Reading substitutions at a minibinder interface

The target is a carboxypeptidase regulatory-like domain-containing protein from Jeongeupia.

Target sequence: MKRMPRQLIQTALVVSLATPAIALAGPLPEVQHSAQGIAYISGGVGDEEASAIRAAAGDYNVRLLLTGKQGQYLANAHIQVLDAKGKPVVDATADGPYFYMKLKPGKYQLVATLDERPQQRMLQVAKQGSRSVHLTW

Starting binder: DDEYVDVTFTYRYRRDDGTIEERTAHLRIERDPEGRVRRVYVRFPGSGPIYIGVHSRARMIRRLARALGRDPADIAALFQ

Structure prediction before any mutation:
């Protein structure tokens, strides 16, 4: 054996921090509105928050799921939605792997950026129905 | 080539019947050989890892603090 992998060097640390009696990502995240009036919600870090967001899915017609190539969930991606004229109508950070929004009918360009790595998708939003978009990095 | 630190957090979880149980979350901080934070994830019971974007140090710390139910200053200390 001529080589020792550096990724086997680890420090295990048990941190006992003072916590409130209930300290989880809790109920449904607050509904937010973009400067252009588009309702959106994001979250899903933790079991309870993820369940709550999925239960609210019916209120939104565009639903993003953000994962890595190995299927791992992601948070803190930057979400920008541009209308047909290139004007941003949503510009927000995804608080978790779920990002749901209520877009008016039309054509949009979705730009999602994780750690300076952008991805783009064209969205066609119909008068009725919904779209699920899975973005992977 | 990468180095990493593992941190364990205990936390309390409210079940559907209103009872409180104690659970454990795991945080991993990975750095490249230059010491820059390359990847951060948290893993809660019953799910896979959730990776937190690291581009903005302040935003990453706030997200972790919220998810783990901790003071942001205590989370920030892990990234010194």
């Amino acid at each position: 054996m001529k080589r020792m992998p550096r990724q086997l060097i680890q420090t295990a640390l048990v941190v006992s921090l003072a916590t409130p009696a209930i300290a989880l990502a809790g109920p449904l995240p607050e509904v937010q509105h973009s400067a252009q009036g588009i309702a959106y919600i994001s979250g899903g870090v933790g079991d309870e928050e993820a369940s709550a967001i999925r239960a609210a899915a019916g209120d939104y017609n565009v639903r993003l799921l953000l994962t890595g190539k190995q299927g791992q969930y992601l948070a803190n991606a930057h979400i920008q939605v541009l209308d047909a004229k290139g004007k941003p109508v949503v510009d927000a950070t995804a608080d978790g792997p779920y990002f749901y929004m209520k877009l008016k009918p039309g054509k949009y360009q979705l730009v999602a950026t994780l750690d300076e790595r952008p991805q783009q998708r064209m969205l066609q939003v119909a008068k009725q129905g919904s779209r699920s978009v899975h973005l992977t990095w | 080539d990468d180095e990493y630190v593992d941190v364990t957090f205990t936390y309390r979880y409210r079940r559907d019947d209103g009872t409180i149980e104690e659970r454990t979350a795991h945080l991993r901080i990975e750095r490249d050989p230059e010491g820059r934070v390359r990847r951060v994830y948290v893993r809660f019971p019953g799910s896979g890892p959730i990776y937190i974007g690291v581009h903005s140090r302040a935003r990453m710390i706030r997200r972790l603090a919220r998810a783990l139910g901790r003071d942001p200053a205590d989370i920030a200390a892990l990234f010194q």

Every structure and binding outcome here is a computed prediction, not a measurement.

Problem: In trial 1, do the binder substitutions G53→P in strand 4 and D74→A in helix 2 improve predicted binding?

Solution: No, it goes down. G53 makes backbone hydrogen bonds with target A75 and N76, while D74 has no stable contact. Proline lacks a backbone NH to donate, which may matter here, but the variant's placement is too uncertain to tell.

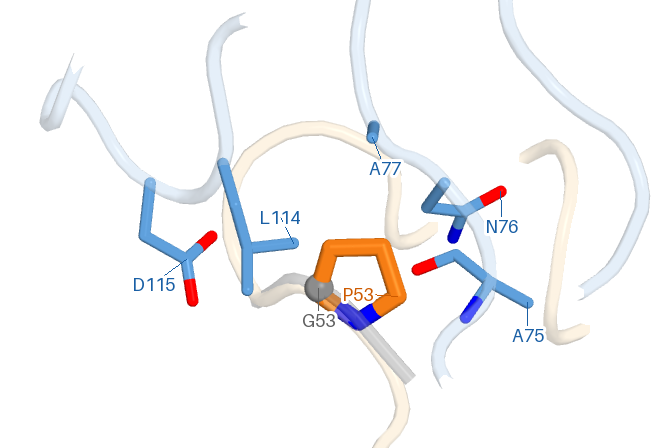
G53→P overlaid on the parent's pose near target A75 and N76, with the old side chain gray, the new one orange and target residues blue. In every panel, a dashed line is a polar contact in that particular model; the text counts only contacts that most of the models share.

Problem: Is complex formation favoured by trial 2's D6→A and R12→Y, both in strand 1?

Solution: It is predicted to be about unaffected. D6 only grazes target Q10 to L13, and alanine loses that touch. Arginine and tyrosine at 12 both brush target A23 and L24. The binder shifts, but these marginal contacts seem to count for little.

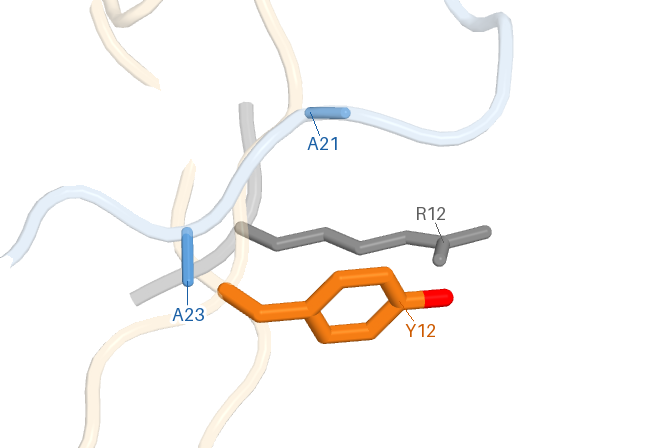
R12→Y beside target A21 and A23.

Problem: With G48→R in a loop and A67→G in helix 1, does trial 3's variant hold the target as well as the parent?

Solution: Yes, it is predicted to hold far better. G48 has no lasting contact, whereas arginine reaches the backbone of target G71 with a hydrogen bond and lies against target Y73. Position 67 goes from resting on target V45 to skimming it. The arginine is the likelier cause, though it is not tested alone. Both substitutions enter the parent.

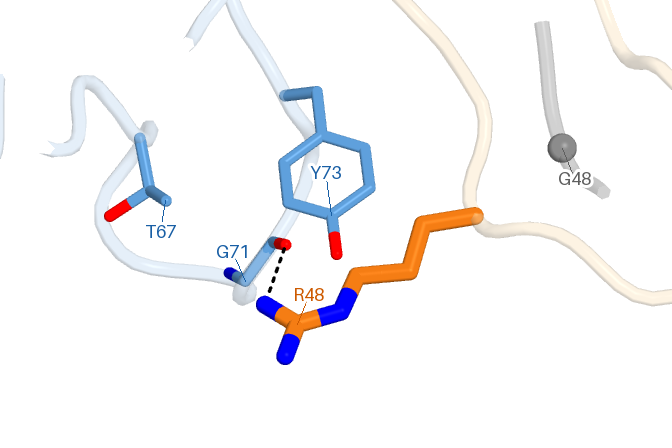
G48→R with target T67, G71 and Y73.

Problem: Only a predicted gain in binding qualifies a variant. Does trial 4 qualify, with G53→P in strand 4 and H55→S in the following loop?

Solution: It doesn't; predicted binding falls sharply. Proline sits against target A75 and N76 without glycine's hydrogen bonds. Serine gives up histidine's contacts with target D115 and E116, and binder V54 loses its bond to D115. Releasing both neighbouring attachments together may be the cost.

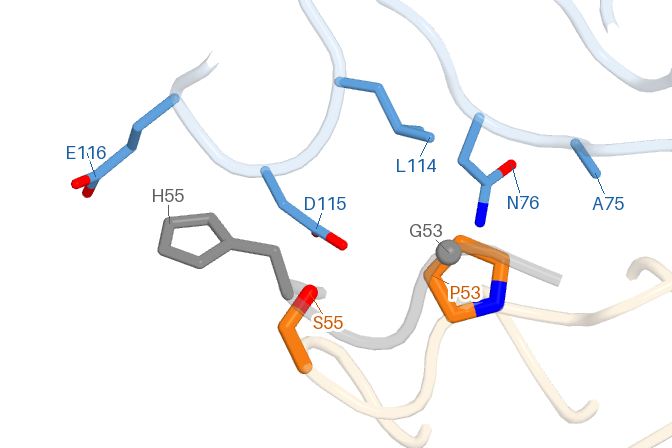
G53→P and H55→S among target A75, N76, D115 and E116.

Problem: Does trial 5 favour the complex, with Y13→R in strand 1, R23→M in strand 2 and I50→M in strand 4?

Solution: The complex is disfavoured in the prediction. R13 gains a salt bridge to target D47, but M23 loses one, and binder Y11 lets go of D47 as the pose moves. M50 keeps target V45 and Y73 and adds L74 and P97. The added contacts apparently cannot offset the rearrangement around D47.

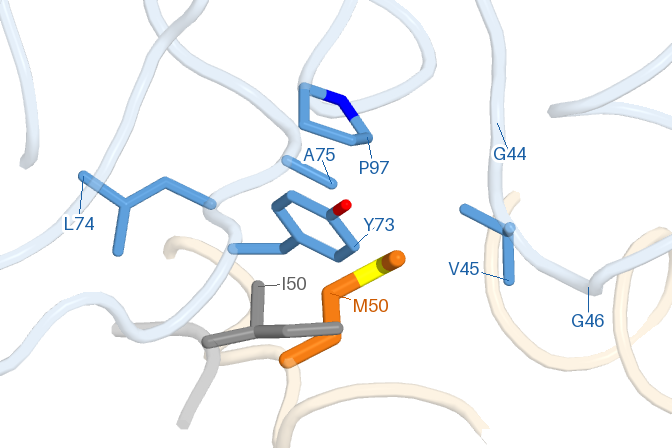
I50→M near target V45, Y73, L74 and P97.

Problem: Does the binder hold on as well after trial 6's I29→A in strand 2 and R63→S in helix 1?

Solution: Yes, about as well in the model. Position 29 has no regular contact either way. Serine retains the hydrogen bond to target N76 but drops the salt bridge to target D95. In the shifted pose, binder R66 pairs with D95, which may compensate.

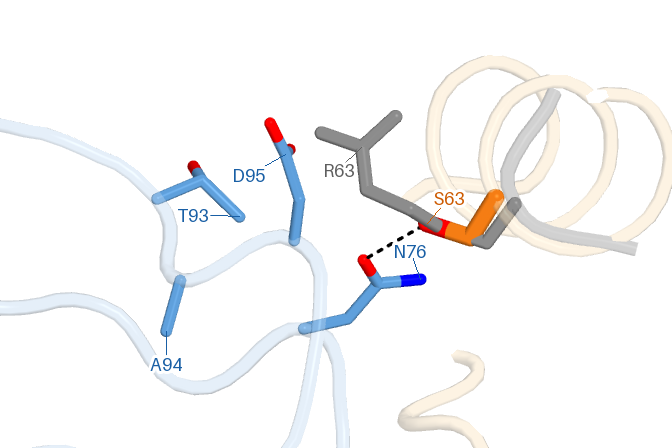
R63→S facing target N76 and D95.

Problem: Do D6→F in strand 1 and V42→A in strand 3 earn trial 7 a predicted gain?

Solution: No, predicted binding declines. Both positions touch the target only lightly, and alanine loses valine's slight contact with target V45. Binder Y11, Y51 and R63 also lose contacts, although Y51 gains another. The effect may be indirect, perhaps through looser support within the binder's sheet.

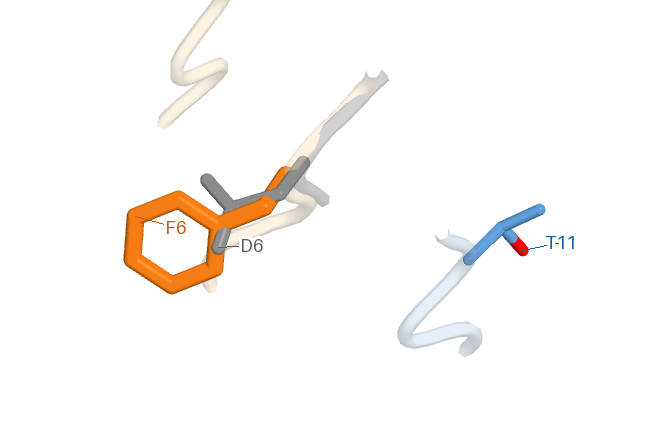
D6→F near target T11, with the parent overlaid on the new pose.

Problem: Is association favoured or disfavoured in trial 8, by H55→K in the loop after strand 4 and R59→T in helix 1?

Solution: Neither, to judge by the prediction. Lysine preserves the backbone hydrogen bond to target D115 while losing target E116. Threonine still meets target N76 but no longer T93. Neither original side chain seems essential, though binder R66 again picks up target D95.

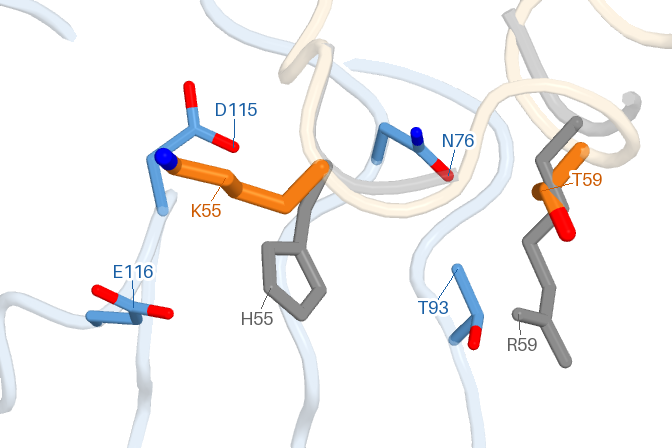
H55→K and R59→T with target N76, T93, D115 and E116.

Problem: Does trial 9's variant, with the loop substitutions P49→T and G69→R, keep its hold?

Solution: Yes, and its predicted hold is better. Threonine maintains proline's backbone pairing with target Y73. Where G69 makes no consistent contact, arginine forms salt bridges with target D47 and E48, a plausible benefit of bringing positive charge to an acidic helix. Binder Y51 also gains target L114 and D115, so credit remains uncertain. Both substitutions join the parent.

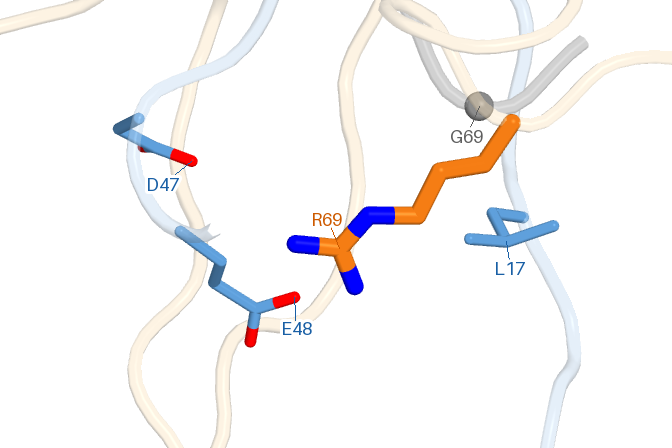
G69→R beside target D47 and E48.

Problem: Does trial 10 qualify as an improvement, with F44→Y in a loop, I50→L in strand 4 and R63→K in helix 1?

Solution: It doesn't; predicted binding drops steeply. Y44 still covers target V45 and G46, and L50 still meets target V45, Y73 and L74. Lysine loses arginine's hydrogen bond to target N76 and salt bridge to D95. Binder I52 also leaves target V45, and binder Y11 leaves target D47. Since serine at 63 is tolerated, altered fit around V45 may matter more, but no substitution is isolated.

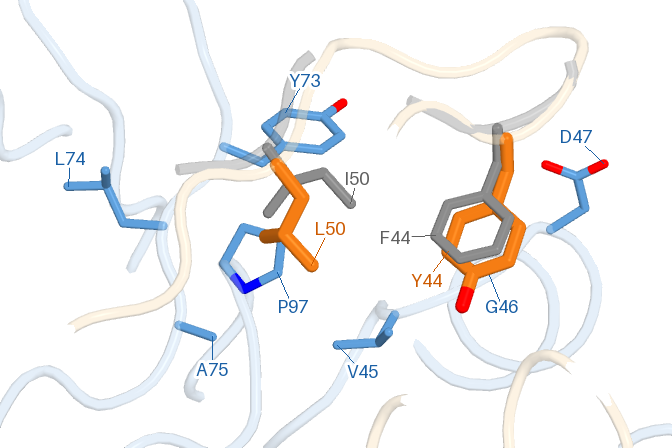
I50→L and F44→Y around target V45, G46, Y73 and L74.

Problem: Do trial 11's E3→F and T8→V, both in strand 1, tip complex formation either way?

Solution: No appreciable change is predicted. Phenylalanine gains a faint contact with target M4. Position 8 trades backbone pairing with target V15 for glancing contacts with target I9 to T11, suggesting that this pairing is dispensable.

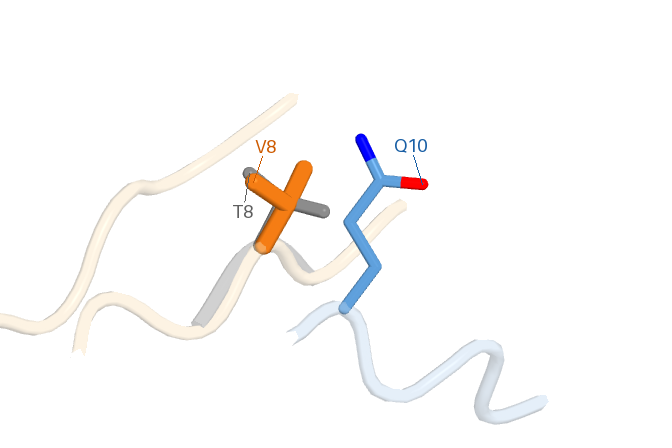
T8→V near target Q10, with the parent overlaid on the new pose.

Problem: Is the hold preserved in trial 12, with V7→E and Y13→H in strand 1 and I52→T in strand 4?

Solution: No, it is predicted to be much weaker. Position 7 stays out of contact. Histidine hardly reaches target D47, whereas tyrosine lies against both D47 and E48. Threonine leaves target V45 for N76 and D115, and binder I50 also loses V45 as the pose changes. Losing this nonpolar cover is a likely contributor.

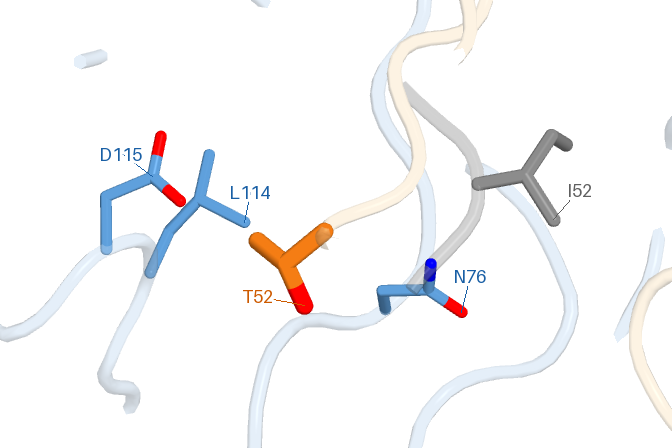
I52→T near target N76 and D115, with the parent overlaid on the new pose.

Problem: Does trial 13 raise predicted binding with D6→E in strand 1 and L78→I in helix 2?

Solution: It doesn't; the prediction is essentially flat. Glutamate loses aspartate's fleeting contacts with target Q10 to L13, and neither side chain at 78 engages the target. Both swaps preserve the chemistry at peripheral positions.

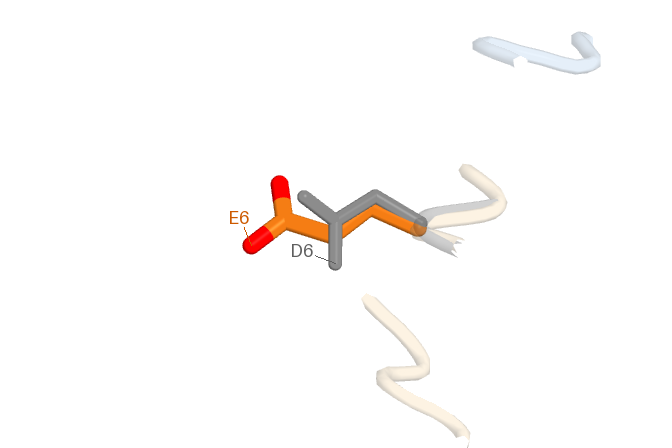
D6→E with the parent overlaid on the new pose and no target residue close enough to draw.

Problem: Is the complex favoured or disfavoured by trial 14's loop substitutions F44→N, P45→R and R69→Y?

Solution: It is strongly disfavoured in the model. Asparagine bonds to the backbone of target D47 but loses phenylalanine's contact with target V45. R45 turns proline's slight touch on D47 into a salt bridge, while binder Y11 and Y13 lose D47. Tyrosine at 69 rests against target A23 and E48 without arginine's salt bridges. The new polar contacts seem a poor exchange.

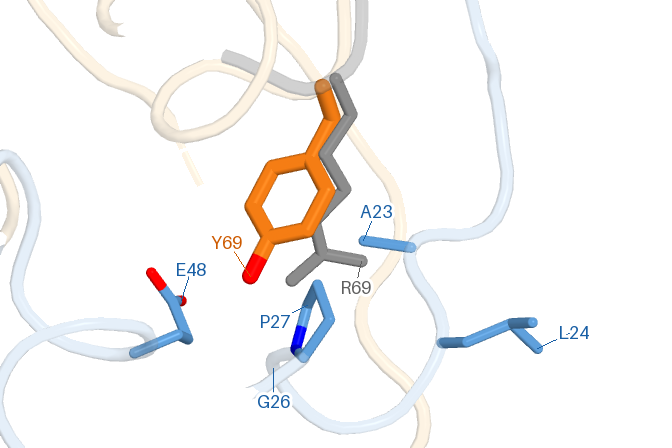
R69→Y near target A23 and E48, with the parent overlaid on the new pose.

Problem: Does trial 15's variant hold on as well, given Y51→K in strand 4 and L78→Q in helix 2?

Solution: No, the modelled hold weakens. Lysine keeps the backbone pairing with target Y73 and A75, but loses tyrosine's contacts with target L114 and D115 and brings positive charge near target R117. Position 78 remains out of contact, so lost packing and repulsion at 51 are the likelier explanation.

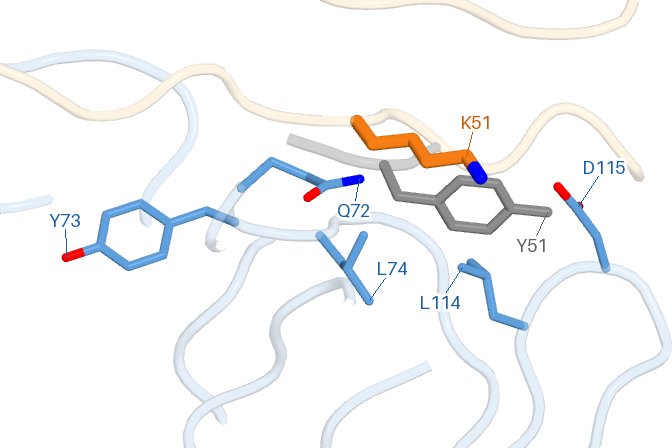
Y51→K among target Y73, L74, L114 and D115.

Problem: Do T49→N in a loop and R59→Y in helix 1 make trial 16 an improvement?

Solution: No, predicted binding stays about level. Asparagine pairs with target Y73 through its backbone, as threonine and proline do. Tyrosine stays against target T93, adds N76 and moves its hydrogen bond from T93 to D95. Binder H55 loses its bond to target D115, and the gains and losses appear to balance.

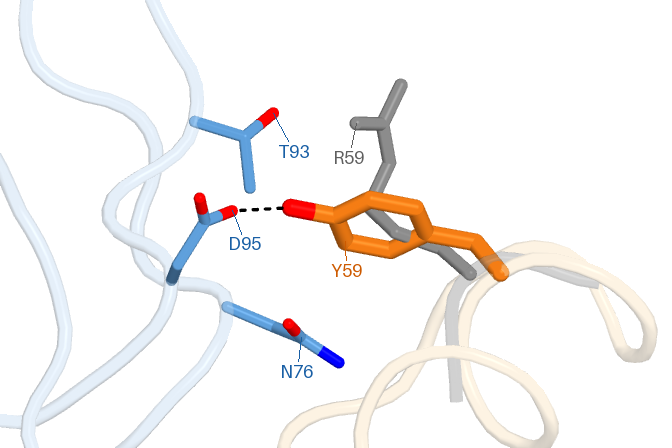
R59→Y with target N76, T93 and D95.

Problem: Is complex formation favoured by trial 17's T19→R in strand 2, G53→P in strand 4 and L78→A in helix 2?

Solution: Yes, the prediction favours it. Positions 19 and 78 have no stable contact before or after. Proline gives up the pairing with target A75 but keeps the backbone bond to N76 and nestles against N76, L114 and D115. The binder shifts, bringing its I52 against target A75. G53→P also appears in two poorer variants, so its value probably depends on the surrounding sequence and pose. All three substitutions enter the parent.

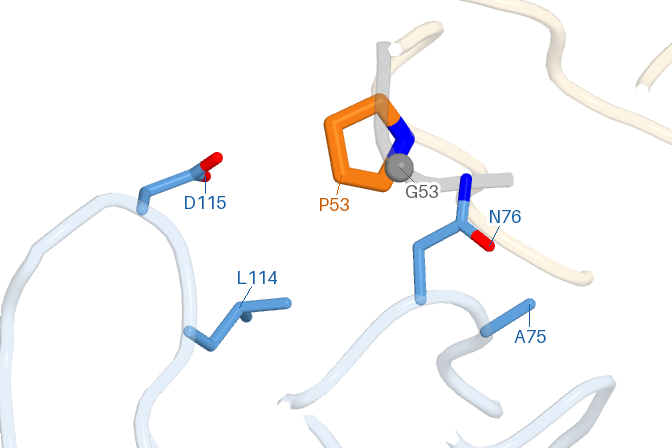
G53→P among target A75, N76, L114 and D115.

Problem: With Y4→W in strand 1 and R69→W in a loop, does trial 18's variant hold on as well?

Solution: No, it is predicted to hold far less well. Either ring at 4 merely brushes target R6. W69 contacts target I22, G26 and P27, but replaces the salt bridge to target E48 with a hydrogen bond. Together with trial 14, this suggests that charge suits position 69 better than aromatic bulk.

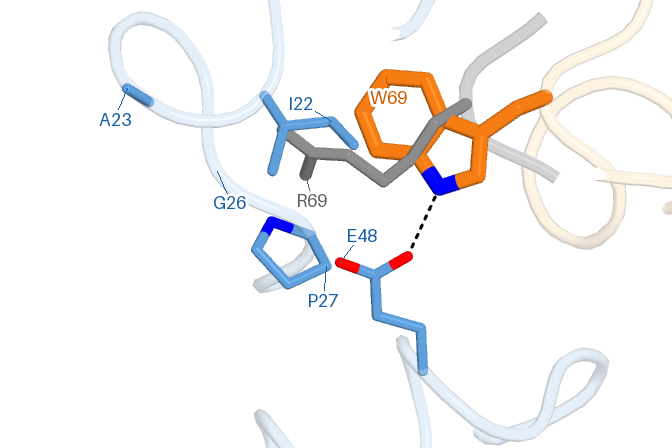
R69→W near target I22, G26, P27 and E48.

The best design comes from trial 17 and carries T19→R, G48→R, P49→T, G53→P, A67→G, G69→R and L78→A. Its interface is modelled confidently, and its predicted binding is far better than the starting binder's.

Final binder: DDEYVDVTFTYRYRRDDGRIEERTAHLRIERDPEGRVRRVYVRFPGSRTIYIPVHSRARMIRRLARGLRRDPADIAAAFQ

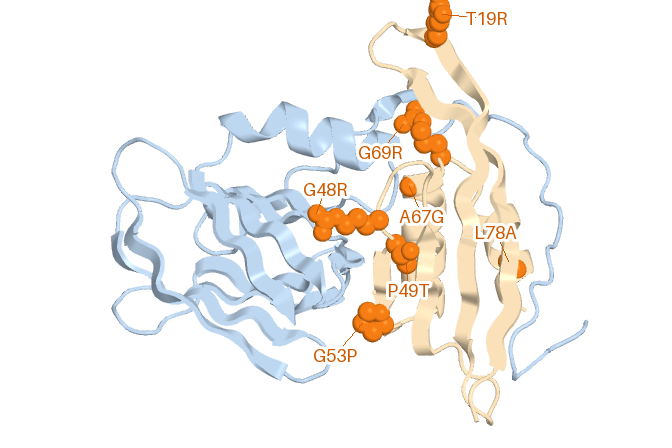
The whole final complex, with the target pale blue, the binder pale orange and side chains that differ from the start as orange spheres.

The predictions favour a binder whose positions 49 and 51 pair through the backbone with target Y73 to A75. Position 49 accepts several side chains, while 51 does better with tyrosine than lysine. They also favour nonpolar F44, I50 and I52 around target V45, and arginine at 48 reaching target G71 and Y73. The acidic target helix, D47 to E49, suits binder arginines at 23, 66 and 69, alongside Y11 and Y13. Target D95 usually has an arginine partner from helix 1, though 59 and 63 each tolerate replacement.

Because substitutions come in groups, the cautions are inferences. The predictions discourage small polar residues at 44 or 52, aromatics at 69, positive charge at 51 and loss of the tyrosine contacts with target D47. Even conservative swaps around target V45 deserve care, and proline at 53 is favoured only in the variant that keeps its backbone bond to target N76.